User: How can a nanobody hold a surface where acidic and basic side chains lie among hydrophobic ones? The target is a Nudix hydrolase domain-containing protein from Magnoliopsida, or possibly one domain of it.

Target sequence: MSRRSPPPSPPPPQRFANPQSLSDWLEPRLPSDSFAAWGVKPGTKNVHNLWLELSDGETSITDSTPPVRAVSVVTVRVIGKNGNILVEGRQELSDGSVRERFRPLSEKMKPDETPEEAVFRAVREELGSIFSGEDDVVQRVKILPGSYSRRVEEKNSMSYPGLPARYALHSVDATVRGLPEEDFCTEEDECDGETVEETRAAGKAVTVKRHHWKWVSPGSVRA

Starting nanobody: QWQLVESGGGLVQAGGSLRLSCTASGFTLSKLFVAWYRQTAGNEREWVAFIYGDGDTDYAKSVKGRFTISRDNAKNTVYLQMNSLKPEDTAVYYCATLIDDRSRRKIKFYWGQGTPVTVSS

Structure prediction before any mutation:
Amino acid sequence: MSRRSPPPSPPPPQRFANPQSLSDWLEPRLPSDSFAAWGVKPGTKNVHNLWLELSDGETSITDSTPPVRAVSVVTVRVIGKNGNILVEGRQELSDGSVRERFRPLSEKMKPDETPEEAVFRAVREELGSIFSGEDDVVQRVKILPGSYSRRVEEKNSMSYPGLPARYALHSVDATVRGLPEEDFCTEEDECDGETVEETRAAGKAVTVKRHHWKWVSPGSVRA
Amino acid sequence: QWQLVESGGGLVQAGGSLRLSCTASGFTLSKLFVAWYRQTAGNEREWVAFIYGDGDTDYAKSVKGRFTISRDNAKNTVYLQMNSLKPEDTAVYYCATLIDDRSRRKIKFYWGQGTPVTVSS
Repeated sequence: MSRRSPPPSPPPPQRFANPQSLSDWLEPRLPSDSFAAWGVKPGTKNVHNLWLELSDGETSITDSTPPVRAVSVVTVRVIGKNGNILVEGRQELSDGSVRERFRPLSEKMKPDETPEEAVFRAVREELGSIFSGEDDVVQRVKILPGSYSRRVEEKNSMSYPGLPARYALHSVDATVRGLPEEDFCTEEDECDGETVEETRAAGKAVTVKRHHWKWVSPGSVRA
Repeated sequence: QWQLVESGGGLVQAGGSLRLSCTASGFTLSKLFVAWYRQTAGNEREWVAFIYGDGDTDYAKSVKGRFTISRDNAKNTVYLQMNSLKPEDTAVYYCATLIDDRSRRKIKFYWGQGTPVTVSS
């Protein structure tokens, strides 16, 4: 009997019982000057931050020398009328400011998630509020076969000096039934429990209140 | 509890036909997205055909015009009719459906066990 399981997934993330066990594992595998800067040098994160990322499953770390922090991202080019592509144009933030964006719908992939699974989830998470009964997103999304592409980017990490990052960037085109044919907005609830003092302390707690979605020609969007 | 079971695989001569079945028990396939995938030894699986909840279908370029996916809701079954088979179609064929598990906030494929198909030249 041949293998009947789903397609091979990436290896499961390494499990570290606590931040100290992760630190002990990293220390001999990273340049010591770089690792010593974590959480000390401005703009860096600490071992606890990485431990949380690994625990949440949104990143993984390879068992290599040096280790590589791996992130998979799906970009969904939602195709609309006349072949136009849905992009997020601008965001209205909780502090009253506006942030200009210009990119298609994107989500970090889960470690055991196929690109197809990620497309459906990304549509639900980013656009699901538009649909009555969010439970029918699976019936609304059609993946355009042959649109899948994948590329890898390797980058040095500003947050984790000495720990290289590898981004697996997946792109898929899809149609989504029931979206407005014209530009539209989606709204997010206010961030839970946030105060003015927390927002002021470092600008850390600014949240997105509204997302502005635009239909643009394919030539104006990079993959 | 929940199962997808493929059947209908076997050995066939090039140019021949097979009909694969994918039958669900424990849940209803009607209006669900259902896909056929295939896998050869040492390779990643490749999609073959999709059928959407509204009945629309899509096919991989390599099988378009030769394979037909269809649904029989009364039998809770999705079929893959494979005509004009070639040795390159030799693989284990899997059916899968997407399940929206809202309680866990996941959308995942639910896979069958697979049915092997061998096309001799």

Reply: It has to cover nonpolar surface without burying unpaired charges. Every structure and outcome here is predicted, with no measurement behind it. Numbering runs sequentially along each chain and follows no antibody scheme.

User: The starting nanobody is our baseline. Its CDR3 residue F109 lies against target E116 and E117, with a backbone hydrogen bond to E117. What does F to R at position 109 do?

Reply: It ranks worse, and no reliable pose emerges. Arginine looks complementary to two glutamates, but the ring's packing probably matters more.

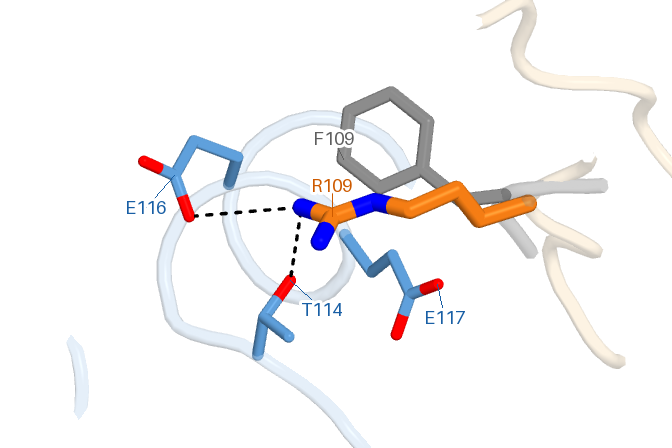
F to R at position 109 near target E116 and E117, with the old side chain gray, the new one orange and target residues blue. Each close-up shows one of several predicted models, with close polar atoms joined by dashes; the description keeps to bonds found in a majority of the models.

User: D100 in CDR3 forms a salt bridge with target R124. What about D to Y at position 100?

Reply: That is a predicted loss, with the binder's placement uncertain. Tyrosine removes the charge and adds bulk, and either could hurt.

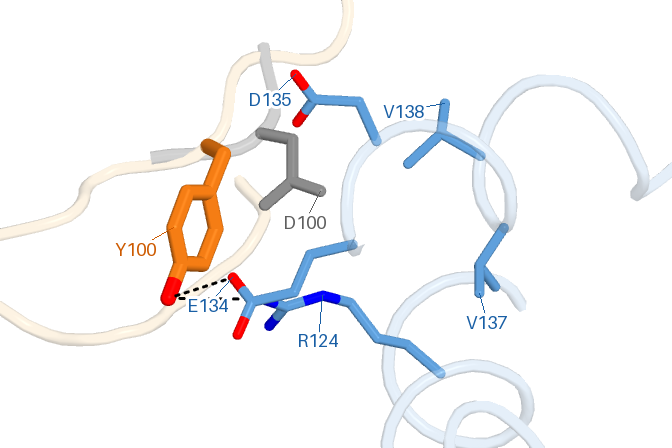
D to Y at position 100, near target R124, E134 and D135.

User: Y52 in CDR2 rests on target K142 and hydrogen-bonds to the target backbone at I143. And Y to D at position 52?

Reply: It ranks about level, so the baseline stays. D52 makes a salt bridge with K142 and the pose shifts: binder F33 meets target E116, binder F50 meets I143, and binder D58 hydrogen-bonds to the backbone of target G146. These additions may offset losing the ring.

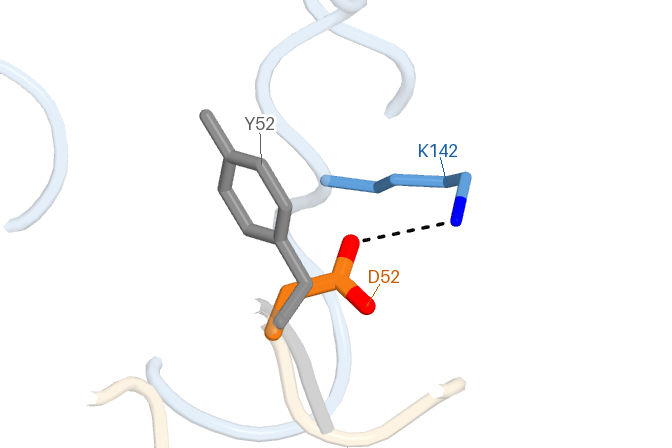
Y to D at position 52 beside target K142, with the old binder laid onto the new pose.

User: How about D to G at position 100, again replacing the partner of target R124?

Reply: The variant underperforms in silico and has no dependable pose. Both a tiny and a bulky replacement cost something, which points to the missing salt bridge.

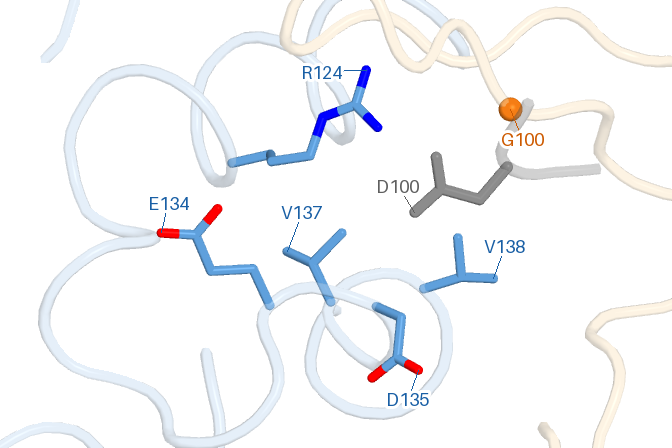
D to G at position 100, overlaid on the earlier pose near target R124 and D135.

User: R102 in CDR3 touches target D135 and pairs with its charge. What follows from R to Y at position 102?

Reply: It is inferior by the score. The complex is not modelled with confidence, perhaps because this acidic target loop favors a positive partner.

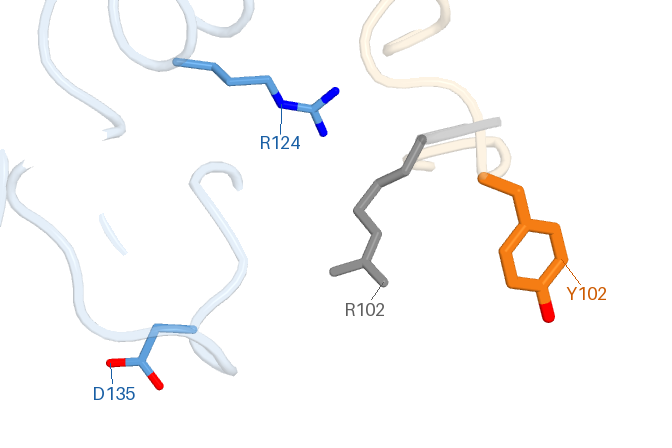
R to Y at position 102, with target R124 and D135.

User: I107 in CDR3 sits against target F120 and R124. What of I to E at position 107?

Reply: It ranks worse, leaving the pose in doubt. Stripping water from a carboxylate beside F120 probably costs more than attraction to R124 repays.

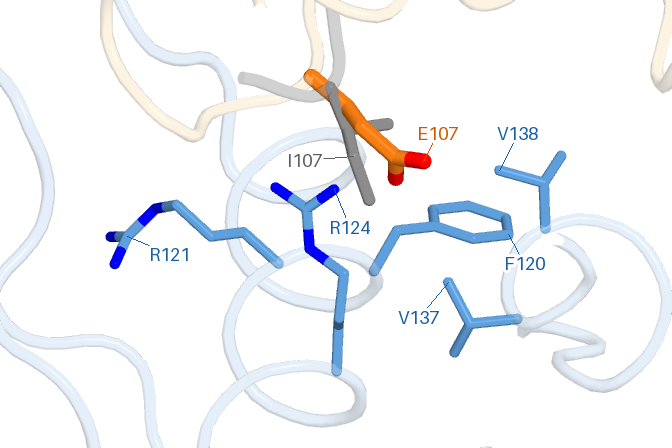
I to E at position 107, overlaid on the earlier pose near target F120, R121 and R124.

User: L98 in CDR3 also contacts target F120. How does L to D at position 98 fare?

Reply: A predicted loss results, without a trustworthy placement. A short, charged side chain is likely a poor cover for that aromatic ring.

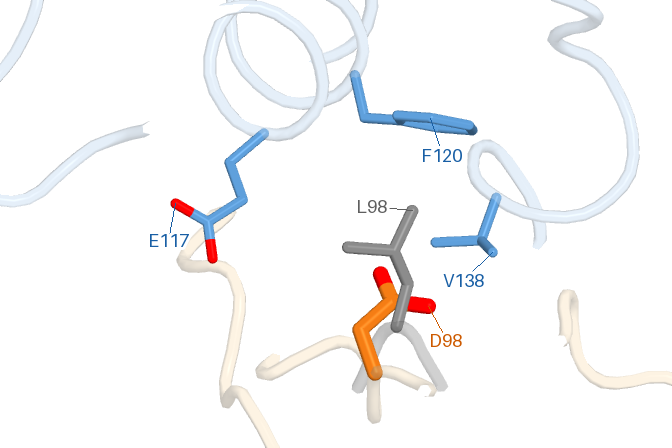
L to D at position 98, overlaid on the earlier pose near target F120 and V138.

User: Suppose the ring against target E116 and E117 is changed by F to V at position 109?

Reply: This underperforms in silico, and the pose is unresolved. Hydrophobicity alone seems insufficient, and together with the arginine result this suggests a need for a broad, flat side chain.

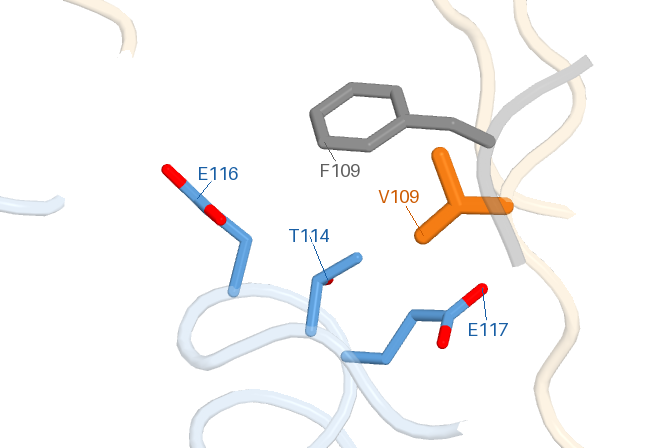
F to V at position 109, with target T114, E116 and E117.

User: D56 in CDR2 lies against target K142 in a salt bridge. What about D to M at position 56?

Reply: It ranks worse and yields no convincing arrangement. Methionine could touch the lysine but cannot pair with its charge, which may explain the loss.

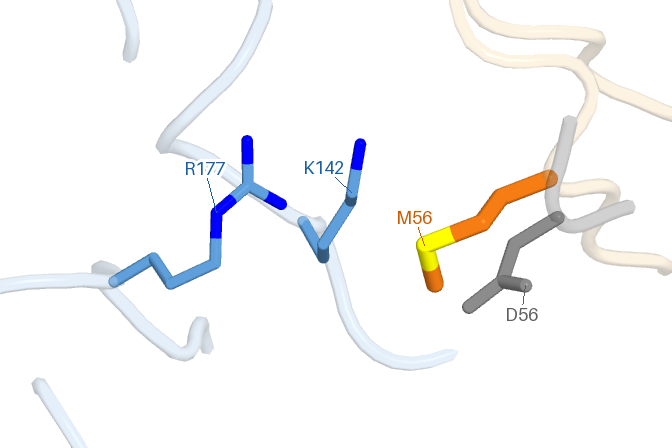
D to M at position 56, with target K142 and R177.

User: D58 in CDR2 rests on target P145. And D to S at position 58?

Reply: It ranks far better and becomes the baseline. S58 only grazes target I143 and P145. In the shifted pose, binder F50 packs against I143, while binder R102 stops packing against target D135. Removing a charge beside nonpolar residues plausibly lets this region settle.

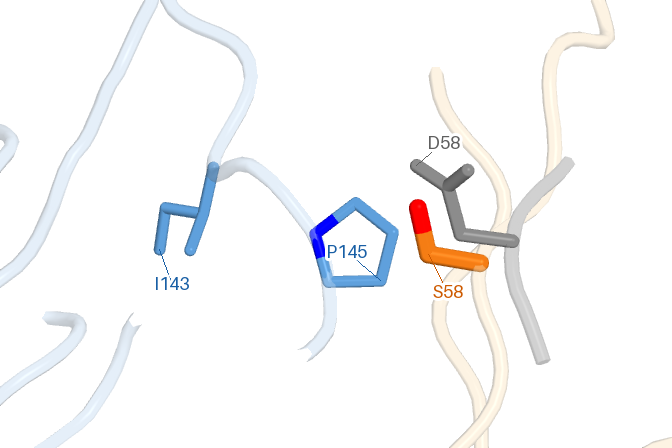
D to S at position 58, with target I143 and P145.

User: F33 in CDR1 contacts target F120. What does F to I at position 33 do?

Reply: It brings a predicted gain and joins S58 in the baseline. I33 touches both F120 and target Q139, binder Y37 and W111 now reach target T114, and S58 rests on target P145. The smaller side chain may allow a closer approach.

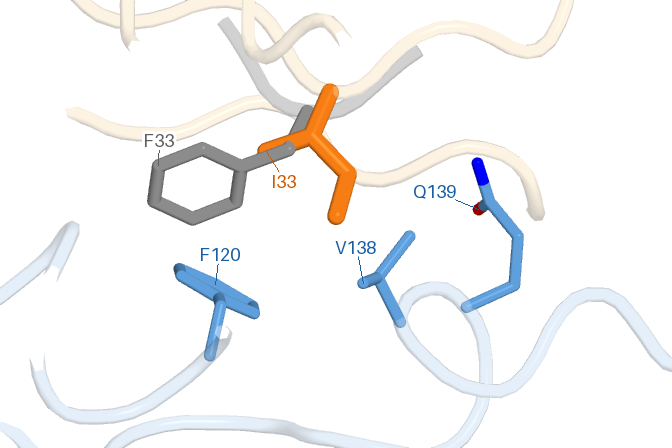
F to I at position 33, with target F120, V138 and Q139.

User: With that isoleucine against target F120 and Q139, what about I to M at position 33?

Reply: The two are comparable by the score, and I33 stays. M33 keeps only the F120 contact. Binder K31, Y37 and F50 each lose a contact, with target Q139, T114 and E116 respectively, while the backbone of binder R105 gains a hydrogen bond to target R124. Covering F120 with a nonaromatic hydrophobe may be what counts.

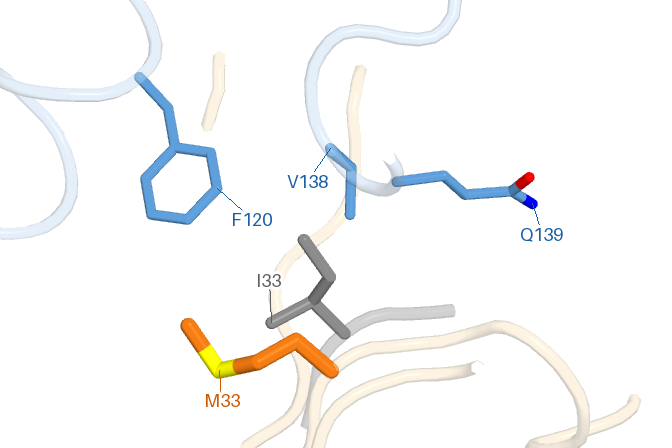
I to M at position 33, with target F120, V138 and Q139.

User: Binder S58 now lies on target P145. What happens on reverting, with S to D at position 58?

Reply: The variant is inferior by the score, so serine remains. D58 still touches P145, but binder Y37 and W111 lose their packing with target T114. The aspartate appears to affect how the wider interface sits.

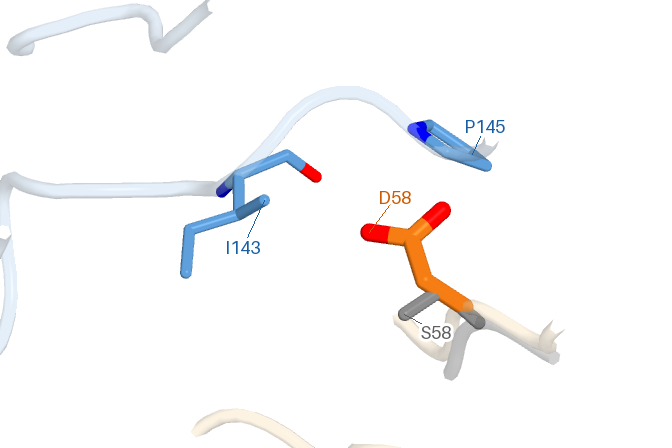
S to D at position 58, with target I143 and P145.

User: What about I to D at position 107, where the binder meets target F120 and R124?

Reply: That is a large predicted loss, with no credible pose. As with glutamate, an acid seems unable to replace the nonpolar contact.

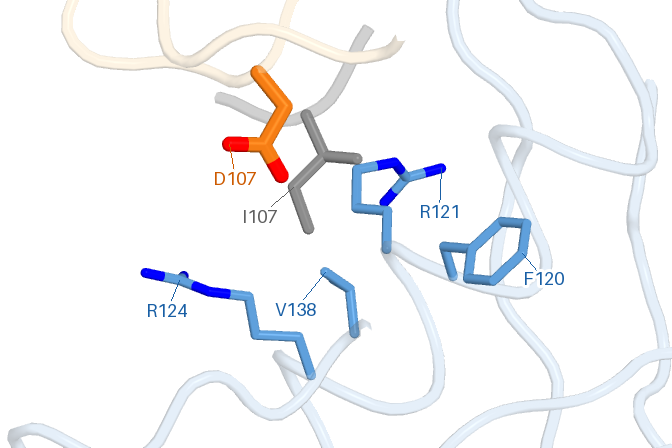
I to D at position 107, overlaid on the earlier pose near target F120 and R124.

User: And I to W at position 107, against the same two target residues?

Reply: It ranks far worse, so isoleucine stays. W107 touches target F120, R124, D136 and V138, but the pose moves and binder I33 loses its contact with target Q139. The bulky ring probably gains local contact at the expense of overall fit.

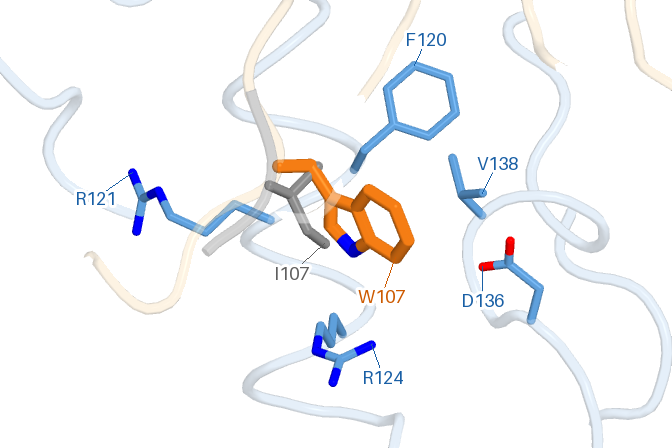
I to W at position 107, with target F120, R124, D136 and V138.

User: K31 in CDR1 hydrogen-bonds through its backbone to target Q139. How does K to Q at position 31 fare?

Reply: The ranking is essentially unchanged, and the baseline keeps lysine. Q31 makes the same backbone bond, so the side chain likely matters little.

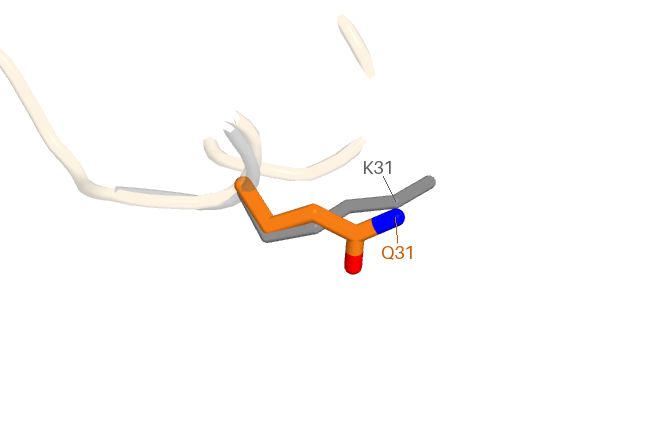
K to Q at position 31, with no target residue near enough to draw.

User: K108 in CDR3 packs against target E117 and forms a salt bridge with it. What about K to N at position 108?

Reply: It outperforms the baseline in silico, and the mutation is kept. N108 only brushes E117, and the pose shifts. The contacts do not explain the gain, though a shorter side chain might let the loop settle differently.

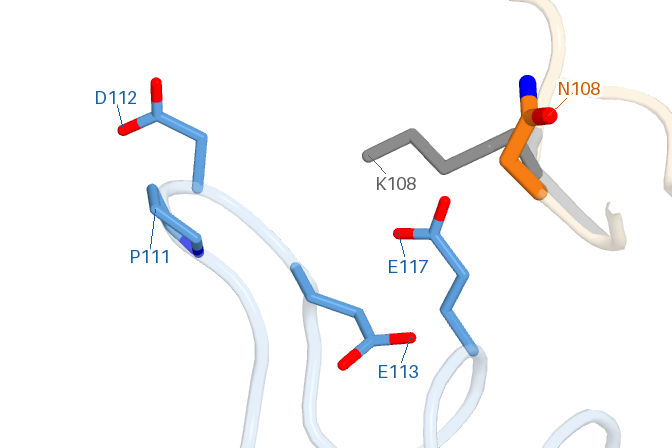
K to N at position 108, with target D112, E113 and E117.

User: Which design is best overall?

Reply: The one combining D to S at position 58, F to I at position 33 and K to N at position 108. It ranks far better than the start, and its interface is confidently predicted.

Its sequence: QWQLVESGGGLVQAGGSLRLSCTASGFTLSKLIVAWYRQTAGNEREWVAFIYGDGDTSYAKSVKGRFTISRDNAKNTVYLQMNSLKPEDTAVYYCATLIDDRSRRKINFYWGQGTPVTVSS

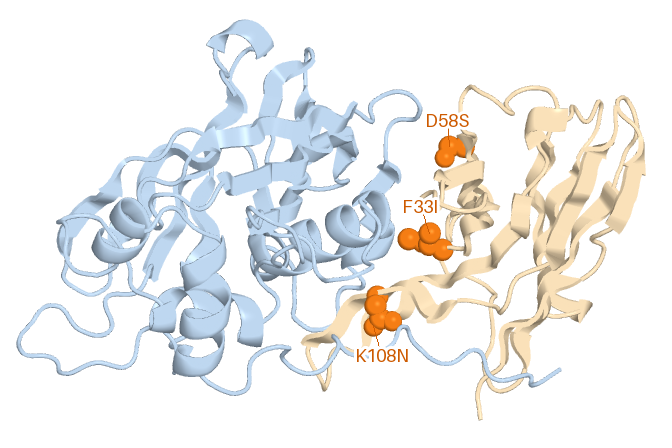
The whole final complex, with the target pale blue, the binder pale orange and side chains that differ from the start as orange spheres.

User: What does this target want from a binder?

Reply: The predictions favor medium-sized hydrophobic side chains at binder positions 33, 98 and 107, around target F120 and V138, and phenylalanine at 109 against target E117. Binder Y37, W47, F50 and W111 extend that surface over target T114, E116, I143 and P145, though no variant tests them.

They also favor particular charge pairs: binder D100 with target R124, binder R102 with the target's acidic loop (D136 in the final model), and binder D56, alongside the untested D54, with target K142. Binder position 52 accepts tyrosine or aspartate, while 58 and 108 do better with small neutral residues, even though that costs a salt bridge at 108.

The models disfavor acids at binder positions 58, 98 and 107, tryptophan at 107, arginine or valine at 109, and uncharged replacements at 56, 100 and 102.